An arginine, set just after a proline in a loop, marks one side of a binding site on a retrotransposon Copia-like N-terminal domain-containing protein from Linum trigynum. Beside it, a helix presents valine, methionine and tryptophan, with further basic residues around them.

The target sequence is: MDDNQAEPPPQPEPQPQDPQQQNVVDPAFDPFFLHGSEQPRSLLVAEKLTATNYNDWSRAMLNALVAKNNLGFINDTILEPPATDARHGAWTRNNVMILSWIQQSTSSEIRKTILSRKTAAEAWKSLQTCYGS

The starting design, a 92-residue minibinder, is: SYKEEFKKILRKNKDVKQLKKIKERAEEALDEEDEDDFFSRLNPIFEAMEPYPELFDYIVEIFKDNDYSMDEEPRKSNFKLLVEVIDEVLNE

The predicted pose of the binder on its target:
Amino acid sequence: MDDNQAEPPPQPEPQPQDPQQQNVVDPAFDPFFLHGSEQPRSLLVAEKLTATNYNDWSRAMLNALVAKNNLGFINDTILEPPATDARHGAWTRNNVMILSWIQQSTSSEIRKTILSRKTAAEAWKSLQTCYGS
Amino acid sequence: SYKEEFKKILRKNKDVKQLKKIKERAEEALDEEDEDDFFSRLNPIFEAMEPYPELFDYIVEIFKDNDYSMDEEPRKSNFKLLVEVIDEVLNE
């Protein structure tokens, strides 16, 4: 007769951690931390946005932004914090990086239509409105 | 002025190696004659500013002030000033 939905055999209480244990948060796990590229150029997609390739372009851009953990900056899930929030600077720097990637990934004529947008989300939505279906 | 504020920011932490890296990346962007190539070099500059968030934030503030920048020239002008100020601070 075994009543064991039980967890595995009891373990001793957790061992105290060595006081020399590193408690530093690794910047790689902070979604607001900028990861440097060793390349002199930043390219997210092989082809720039034109009047005729929005669906392919947007899919490639979305995939690249997901891989960089940056999708929230264009889909309203990582919103600009108040200016008094300690994370406002980090948000602003990520927004500029993503905005620059969007600008770089568009043809020159299309890029001119978004250069005055201040946020990556605004630029993204403008392109979706103008070139999406 | 932008120049004096850049100097103030850079003097707070004169990491010679990092300042030279920022300068080099900015110069590479400034040397690009093709607009598309210029824009492709911006993020490496911002990445090199990562240890200097105050500098990065000040550049962003300048970009906001240049809202009329429908082309590359206001951005190039600001990076040209940055290169100039880094040189001056490194030679102090």

All structures and binding effects described here are predicted by computer, and none is measured at the bench. The binder lays its third and fourth helices against the target. Each mutant is made from, and compared with, the best design so far, called the parent.

The first mutant, E50D, shortens a glutamate in the binder's third helix that grazes target Phe33 and Leu34. The edit appears strongly detrimental to predicted binding. No reliable binding pose emerges. Such faint contacts hardly explain the loss, but aspartate is a poorer helix former and may unsettle this segment.

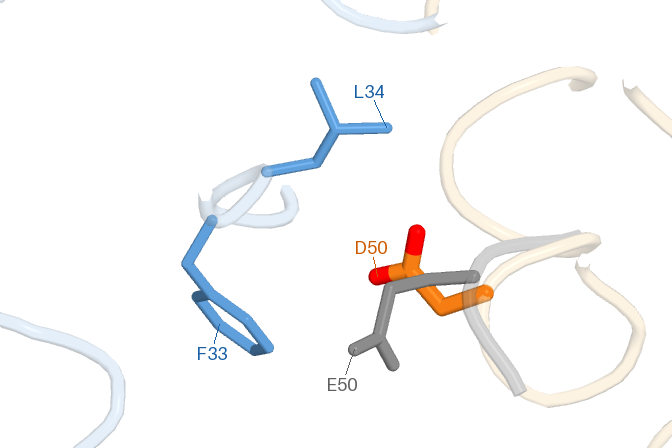
E50D near target Phe33 and Leu34, with the mutant laid onto the parent's pose, the old side chain gray, the new one orange and target residues blue. Dashes in these pictures mark polar contacts in a single prediction; the description keeps to bonds found in a majority of the models.

N43P replaces an asparagine in the same helix that hydrogen-bonds to the backbone of target Met97 and rests against Met97 and Trp101. This variant is predicted to gain affinity, and it becomes the parent. Proline sits against target Ser100, Trp101 and Gln104, while binder Phe46 also reaches Ser100. A compact, nonpolar ring probably suits the tryptophan surface well enough to repay the lost hydrogen bond.

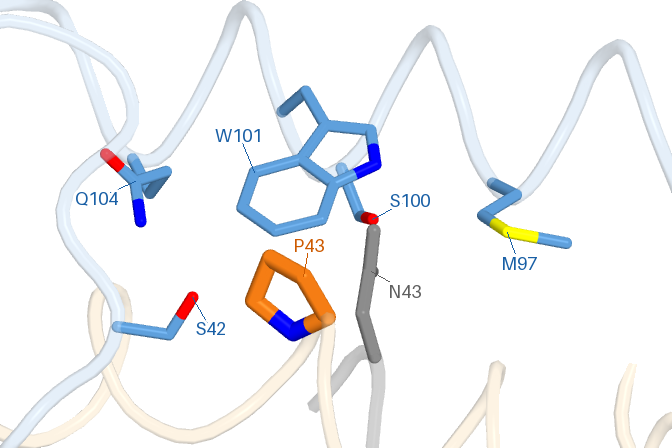
N43P with target Met97, Ser100, Trp101 and Gln104.

F39Y adds a hydroxyl to a binder phenylalanine lying against target Arg111 and Leu115. Upon this edit, the modelled complex forms less readily. Tyrosine keeps both partners and adds target Gln103, but the pose shifts, separating binder Ser40 from target Lys48 and binder Pro53 from target Arg93. The cost may lie in that shift rather than in the hydroxyl itself.

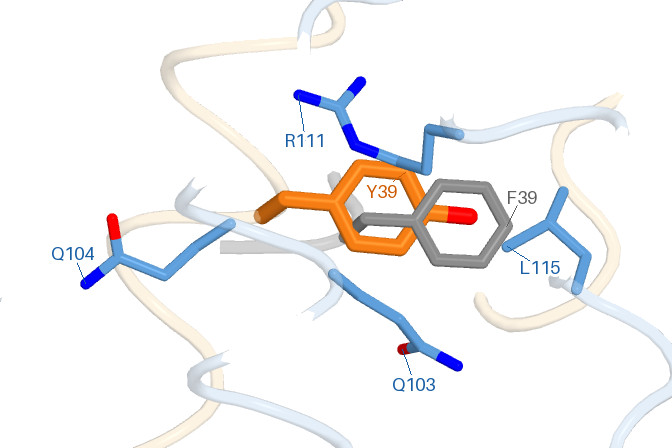
F39Y with target Gln103, Gln104, Arg111 and Leu115.

R41T changes binder Arg41, a third-helix residue with no lasting hold on the target in this parent. The edit appears inconsequential for predicted binding and is not kept. Threonine only brushes the target's own Arg41. Removing a positive charge near that arginine is apparently not enough to help.

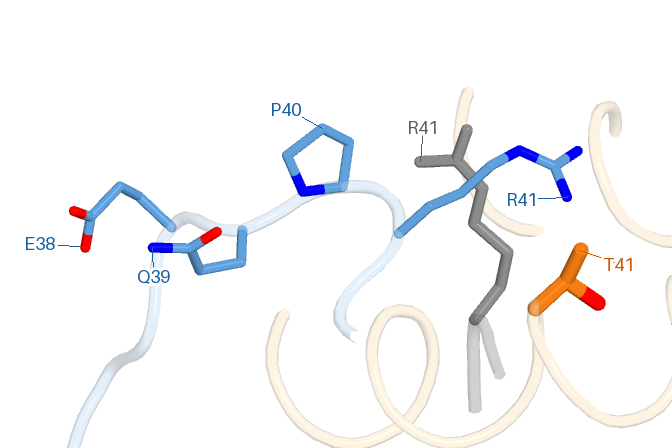
R41T beside the target loop from Glu38 to Arg41.

R41Y puts an aromatic ring in place of the same unengaged arginine. The variant is expected to gain affinity and becomes the parent. Tyrosine lies against target Pro40 and Arg41. Aromatic faces stack well with both proline rings and guanidinium groups, which probably gives tyrosine a grip that threonine lacks.

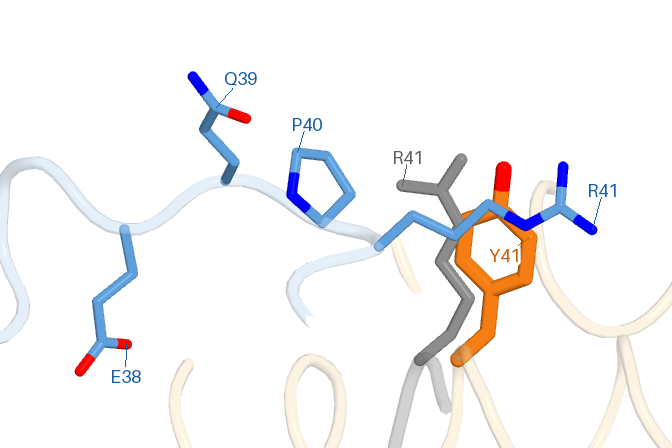
R41Y with target Glu38, Gln39, Pro40 and Arg41.

D57I removes an aspartate in the binder's fourth helix that forms a salt bridge with target Arg93. With this edit, the complex is predicted to form less readily. Isoleucine touches target Thr92 instead, and binder Val60 leaves target Val96. Binder Glu50 takes up a salt bridge with Arg93, but this seems a poor substitute for the original pairing.

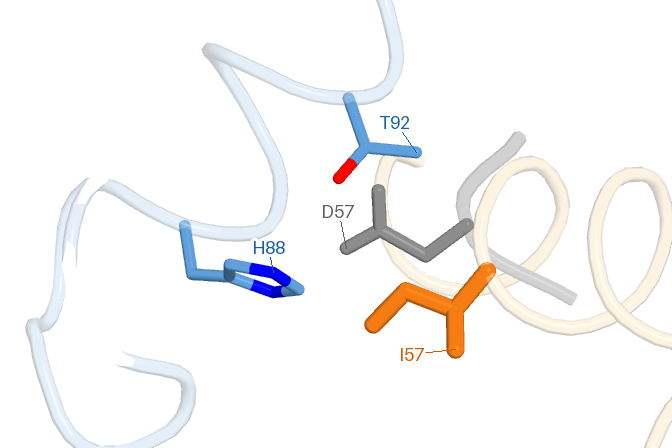
D57I near target His88 and Thr92, with the parent laid onto the new pose.

F39Y is now made in the parent carrying Tyr41, where the phenylalanine touches target Gln103, Arg111 and Leu115. Here it appears inconsequential for computed binding and is not kept. Tyrosine retains Arg111 and Leu115 but not Gln103. The hydroxyl's effect evidently depends on the background, although it helps in neither.

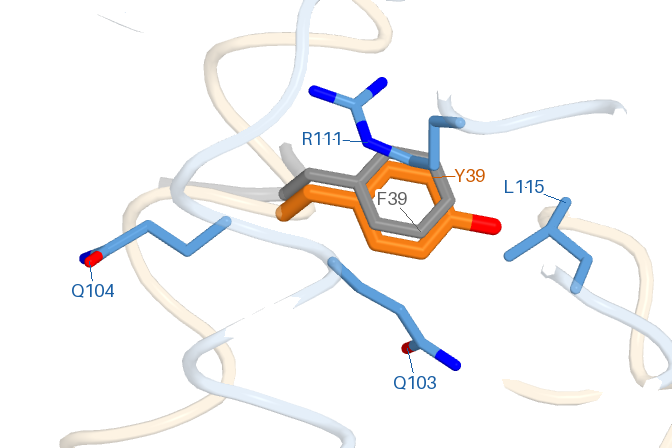
F39Y in the newer parent, with target Gln103, Arg111 and Leu115.

The next mutant combines K21R, at a second-helix lysine that makes no regular target contact, with Y41I, which removes the ring lying against target Pro40 and Arg41. It is predicted to lose much of its affinity. Binder Arg21 skims target Ser37, and isoleucine holds target Arg41 but not Pro40. The missing ring is a plausible cause, though the two edits cannot be separated.

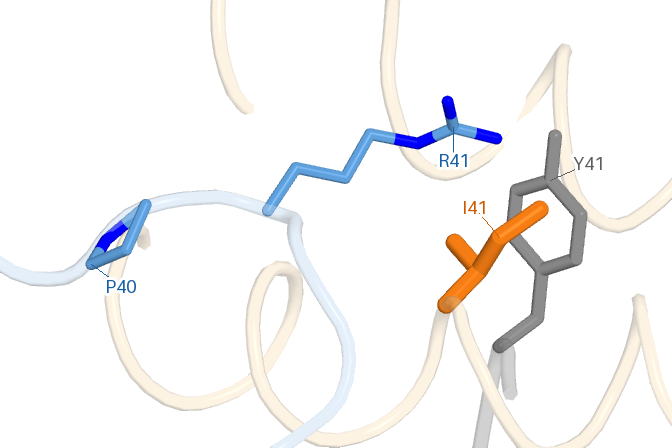
Y41I with target Pro40 and Arg41.

S40D changes a third-helix serine whose backbone hydrogen-bonds to target Gln104. Upon this edit, the modelled complex forms more readily, and the mutant becomes the parent. Aspartate preserves the backbone bond, touches target Leu43 and forms salt bridges with target Arg41 and Lys48. A carboxylate between these basic groups apparently outweighs the salt bridges that binder Glu35 and Asp36 lose with target Arg111.

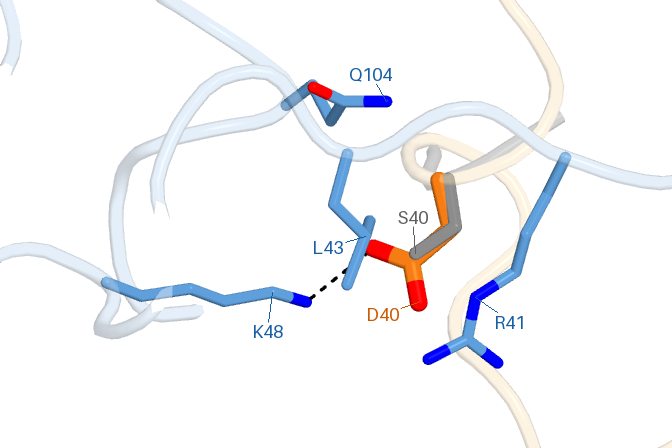
S40D with target Arg41, Leu43, Lys48 and Gln104.

K21Y places a ring at binder Lys21, which still has no regular partner on the target. The edit appears detrimental to predicted binding. Tyrosine only grazes target Glu38, Gln39 and Pro40, and binder Leu42 loses touch with target Ser100. The cause is unclear, but a ring that merely approaches this loop seems to offer little.

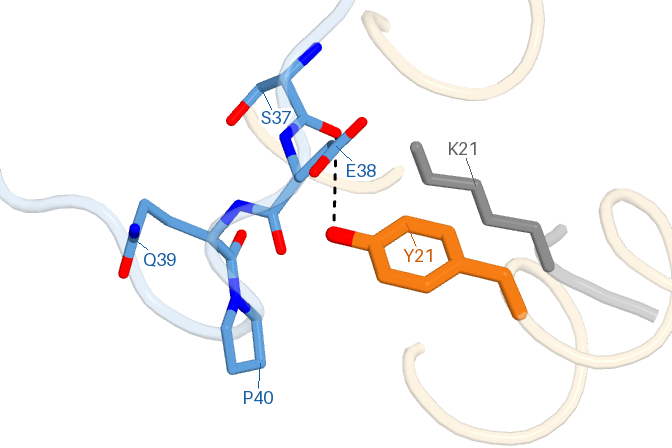
K21Y beside target Ser37, Glu38, Gln39 and Pro40.

D57W substitutes tryptophan for the binder aspartate that leans on target Arg93 and pairs with its charge. The variant is expected to lose affinity sharply. It yields no trustworthy pose, so its contacts cannot be read. Like isoleucine, tryptophan forfeits the salt bridge, and its bulk may also crowd the target helix.

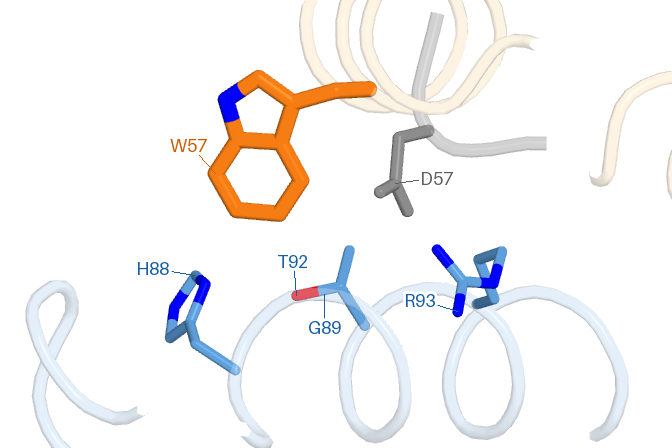
D57W with target His88, Gly89, Thr92 and Arg93.

Y41V exchanges the binder tyrosine resting on target Pro40 and Arg41 for a small branched residue. Upon this edit, the modelled complex forms less readily. Valine keeps hold of neither, and the neighboring binder Asp40 no longer lies closely against target Arg41. Salt bridges gained by binder Asp36 and Asp37 do not compensate, which supports the inference that the ring's reach and flat face matter.

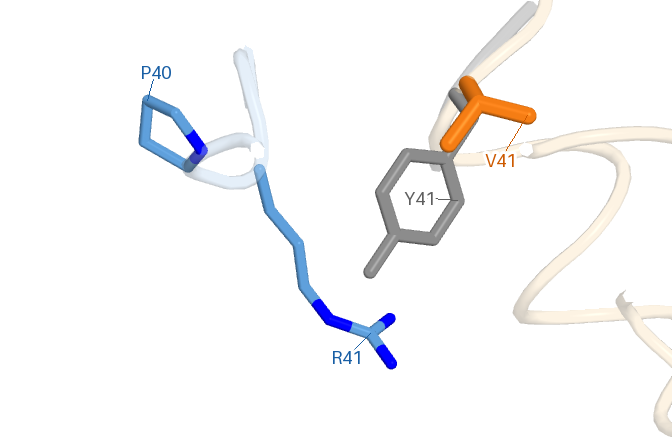
Y41V with target Pro40 and Arg41.

F46Y adds a hydroxyl to the third-helix phenylalanine that covers target Val96, Met97 and Ser100. The edit appears inconsequential for predicted binding, and the parent is retained. Tyrosine covers the same residues. The ring presumably does the work, with the hydroxyl tolerated but unused.

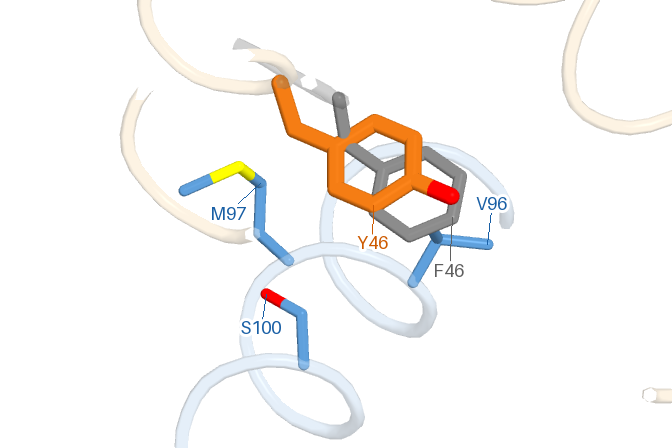
F46Y with target Val96, Met97 and Ser100.

Another mutant joins E50L, at a glutamate now resting against target Met97, to S69D, at a binder loop serine without a settled partner. It is predicted to gain affinity, and both edits pass into the new parent. Leu50 makes no persistent target contact, whereas Asp69 meets target Ser116. Binder Tyr68 also reaches target Lys118, and binder Val60 reaches target Thr92. Leucine may steady its helix, and aspartate may suit the basic loop it faces, but neither can be credited alone.

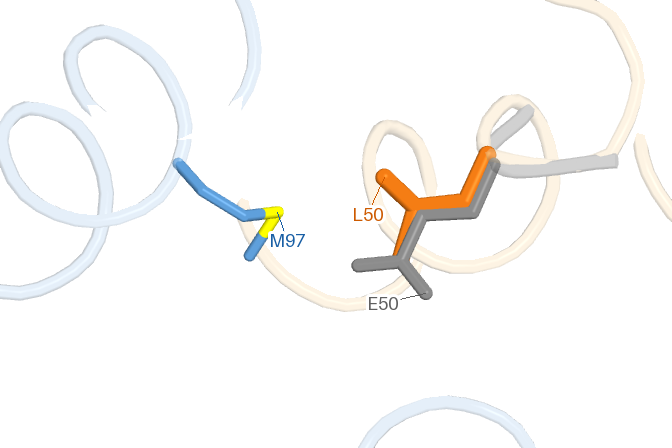
E50L near target Met97.

F46Y, at the ring covering target Val96, Met97 and Ser100, is next paired with V60E, at a fourth-helix valine touching target Thr92 and Val96. With these edits, the complex is predicted to form far less readily. Tyr46 keeps its partners, but Glu60 gives up the valine's and only brushes target Lys118. The salt bridge from binder Asp57 to target Arg93 also disappears. Because F46Y alone is neutral in the previous parent, the likelier cause is V60E, which brings a charge to a nonpolar contact.

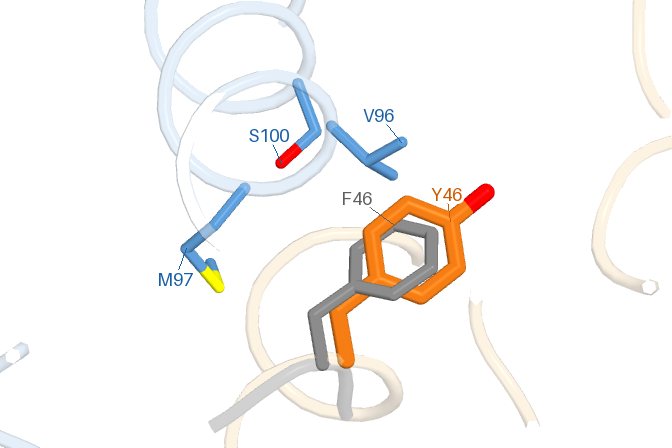
F46Y with target Val96, Met97 and Ser100.

K17E reverses the charge of a second-helix lysine that does not engage the target. The edit appears detrimental to computed binding. Glutamate is equally unengaged, yet binder Val60, Tyr68 and Asp69 part from target Thr92, Lys118 and Ser116, respectively. The effect is presumably indirect, and no local contact explains it.

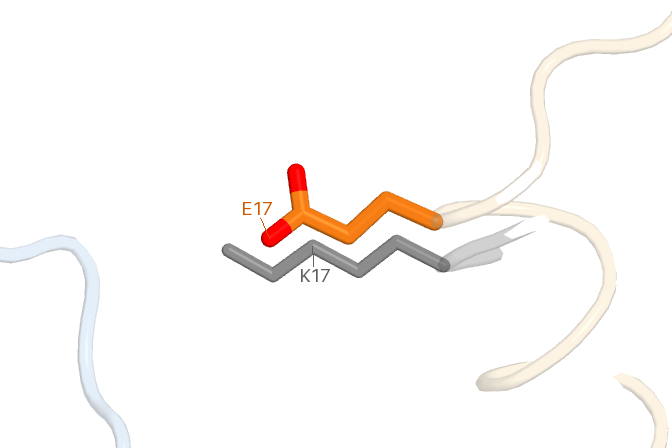
K17E, with no target residue close enough to be drawn.

P44E replaces a third-helix proline that sits against target Pro40. The variant is expected to keep about the affinity of the parent, and it is not adopted. Glutamate touches target Ser42 instead, while binder Arg25 loses contact with target Pro40. One modest contact seems to stand in for another.

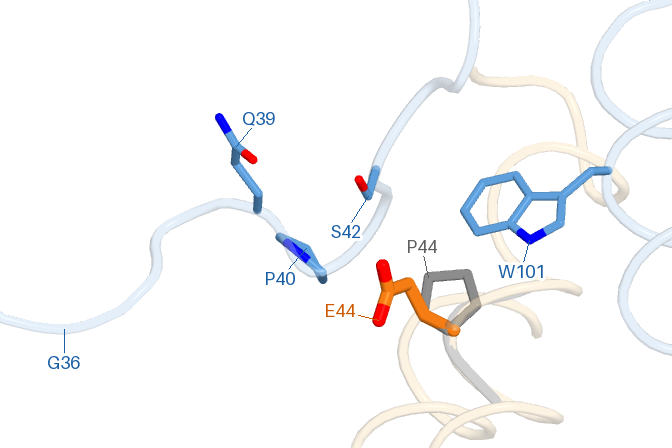
P44E with target Gln39, Pro40, Ser42 and Trp101.

The best design overall carries S40D, R41Y, N43P, E50L and S69D. It is predicted to bind far better than the starting design, through an interface modelled with confidence.

Its sequence is: SYKEEFKKILRKNKDVKQLKKIKERAEEALDEEDEDDFFDYLPPIFEAMLPYPELFDYIVEIFKDNDYDMDEEPRKSNFKLLVEVIDEVLNE

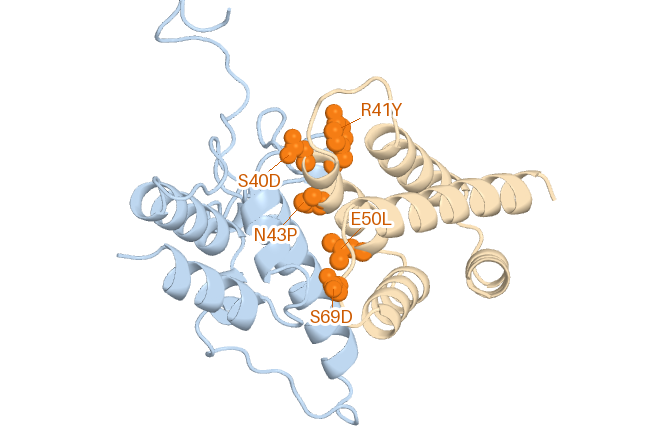
The final complex, with the target pale blue, the binder pale orange and the side chains that differ from the start shown as orange spheres.

For this target, the predictions favor a nonpolar center bordered by well-placed acids. The binder's third helix carries much of the interface. It does best with aspartate at 40 between target Arg41 and Lys48, tyrosine at 41 against target Pro40 and Arg41, and proline at 43 against target Trp101. Phenylalanine at 39 suits target Arg111 and Leu115, while either phenylalanine or tyrosine at 46 covers target Val96 and Met97. On the fourth helix, aspartate at 57 pairs with target Arg93, and a small hydrophobic residue at 60 meets target Thr92 and Val96. Leucine at 50 and aspartate at 69 are favored together, and position 44 accepts proline or glutamate.

The predictions argue against small branched residues in place of Tyr41, aspartate at 50, hydrophobic replacements at 57 and, probably, an acid at 60. Binder Lys17 and Lys21 are best left alone, even though they make no lasting contact. Negative charge is therefore no general remedy for this basic site, and its clearest predicted benefit comes where a carboxylate directly meets a target arginine or lysine.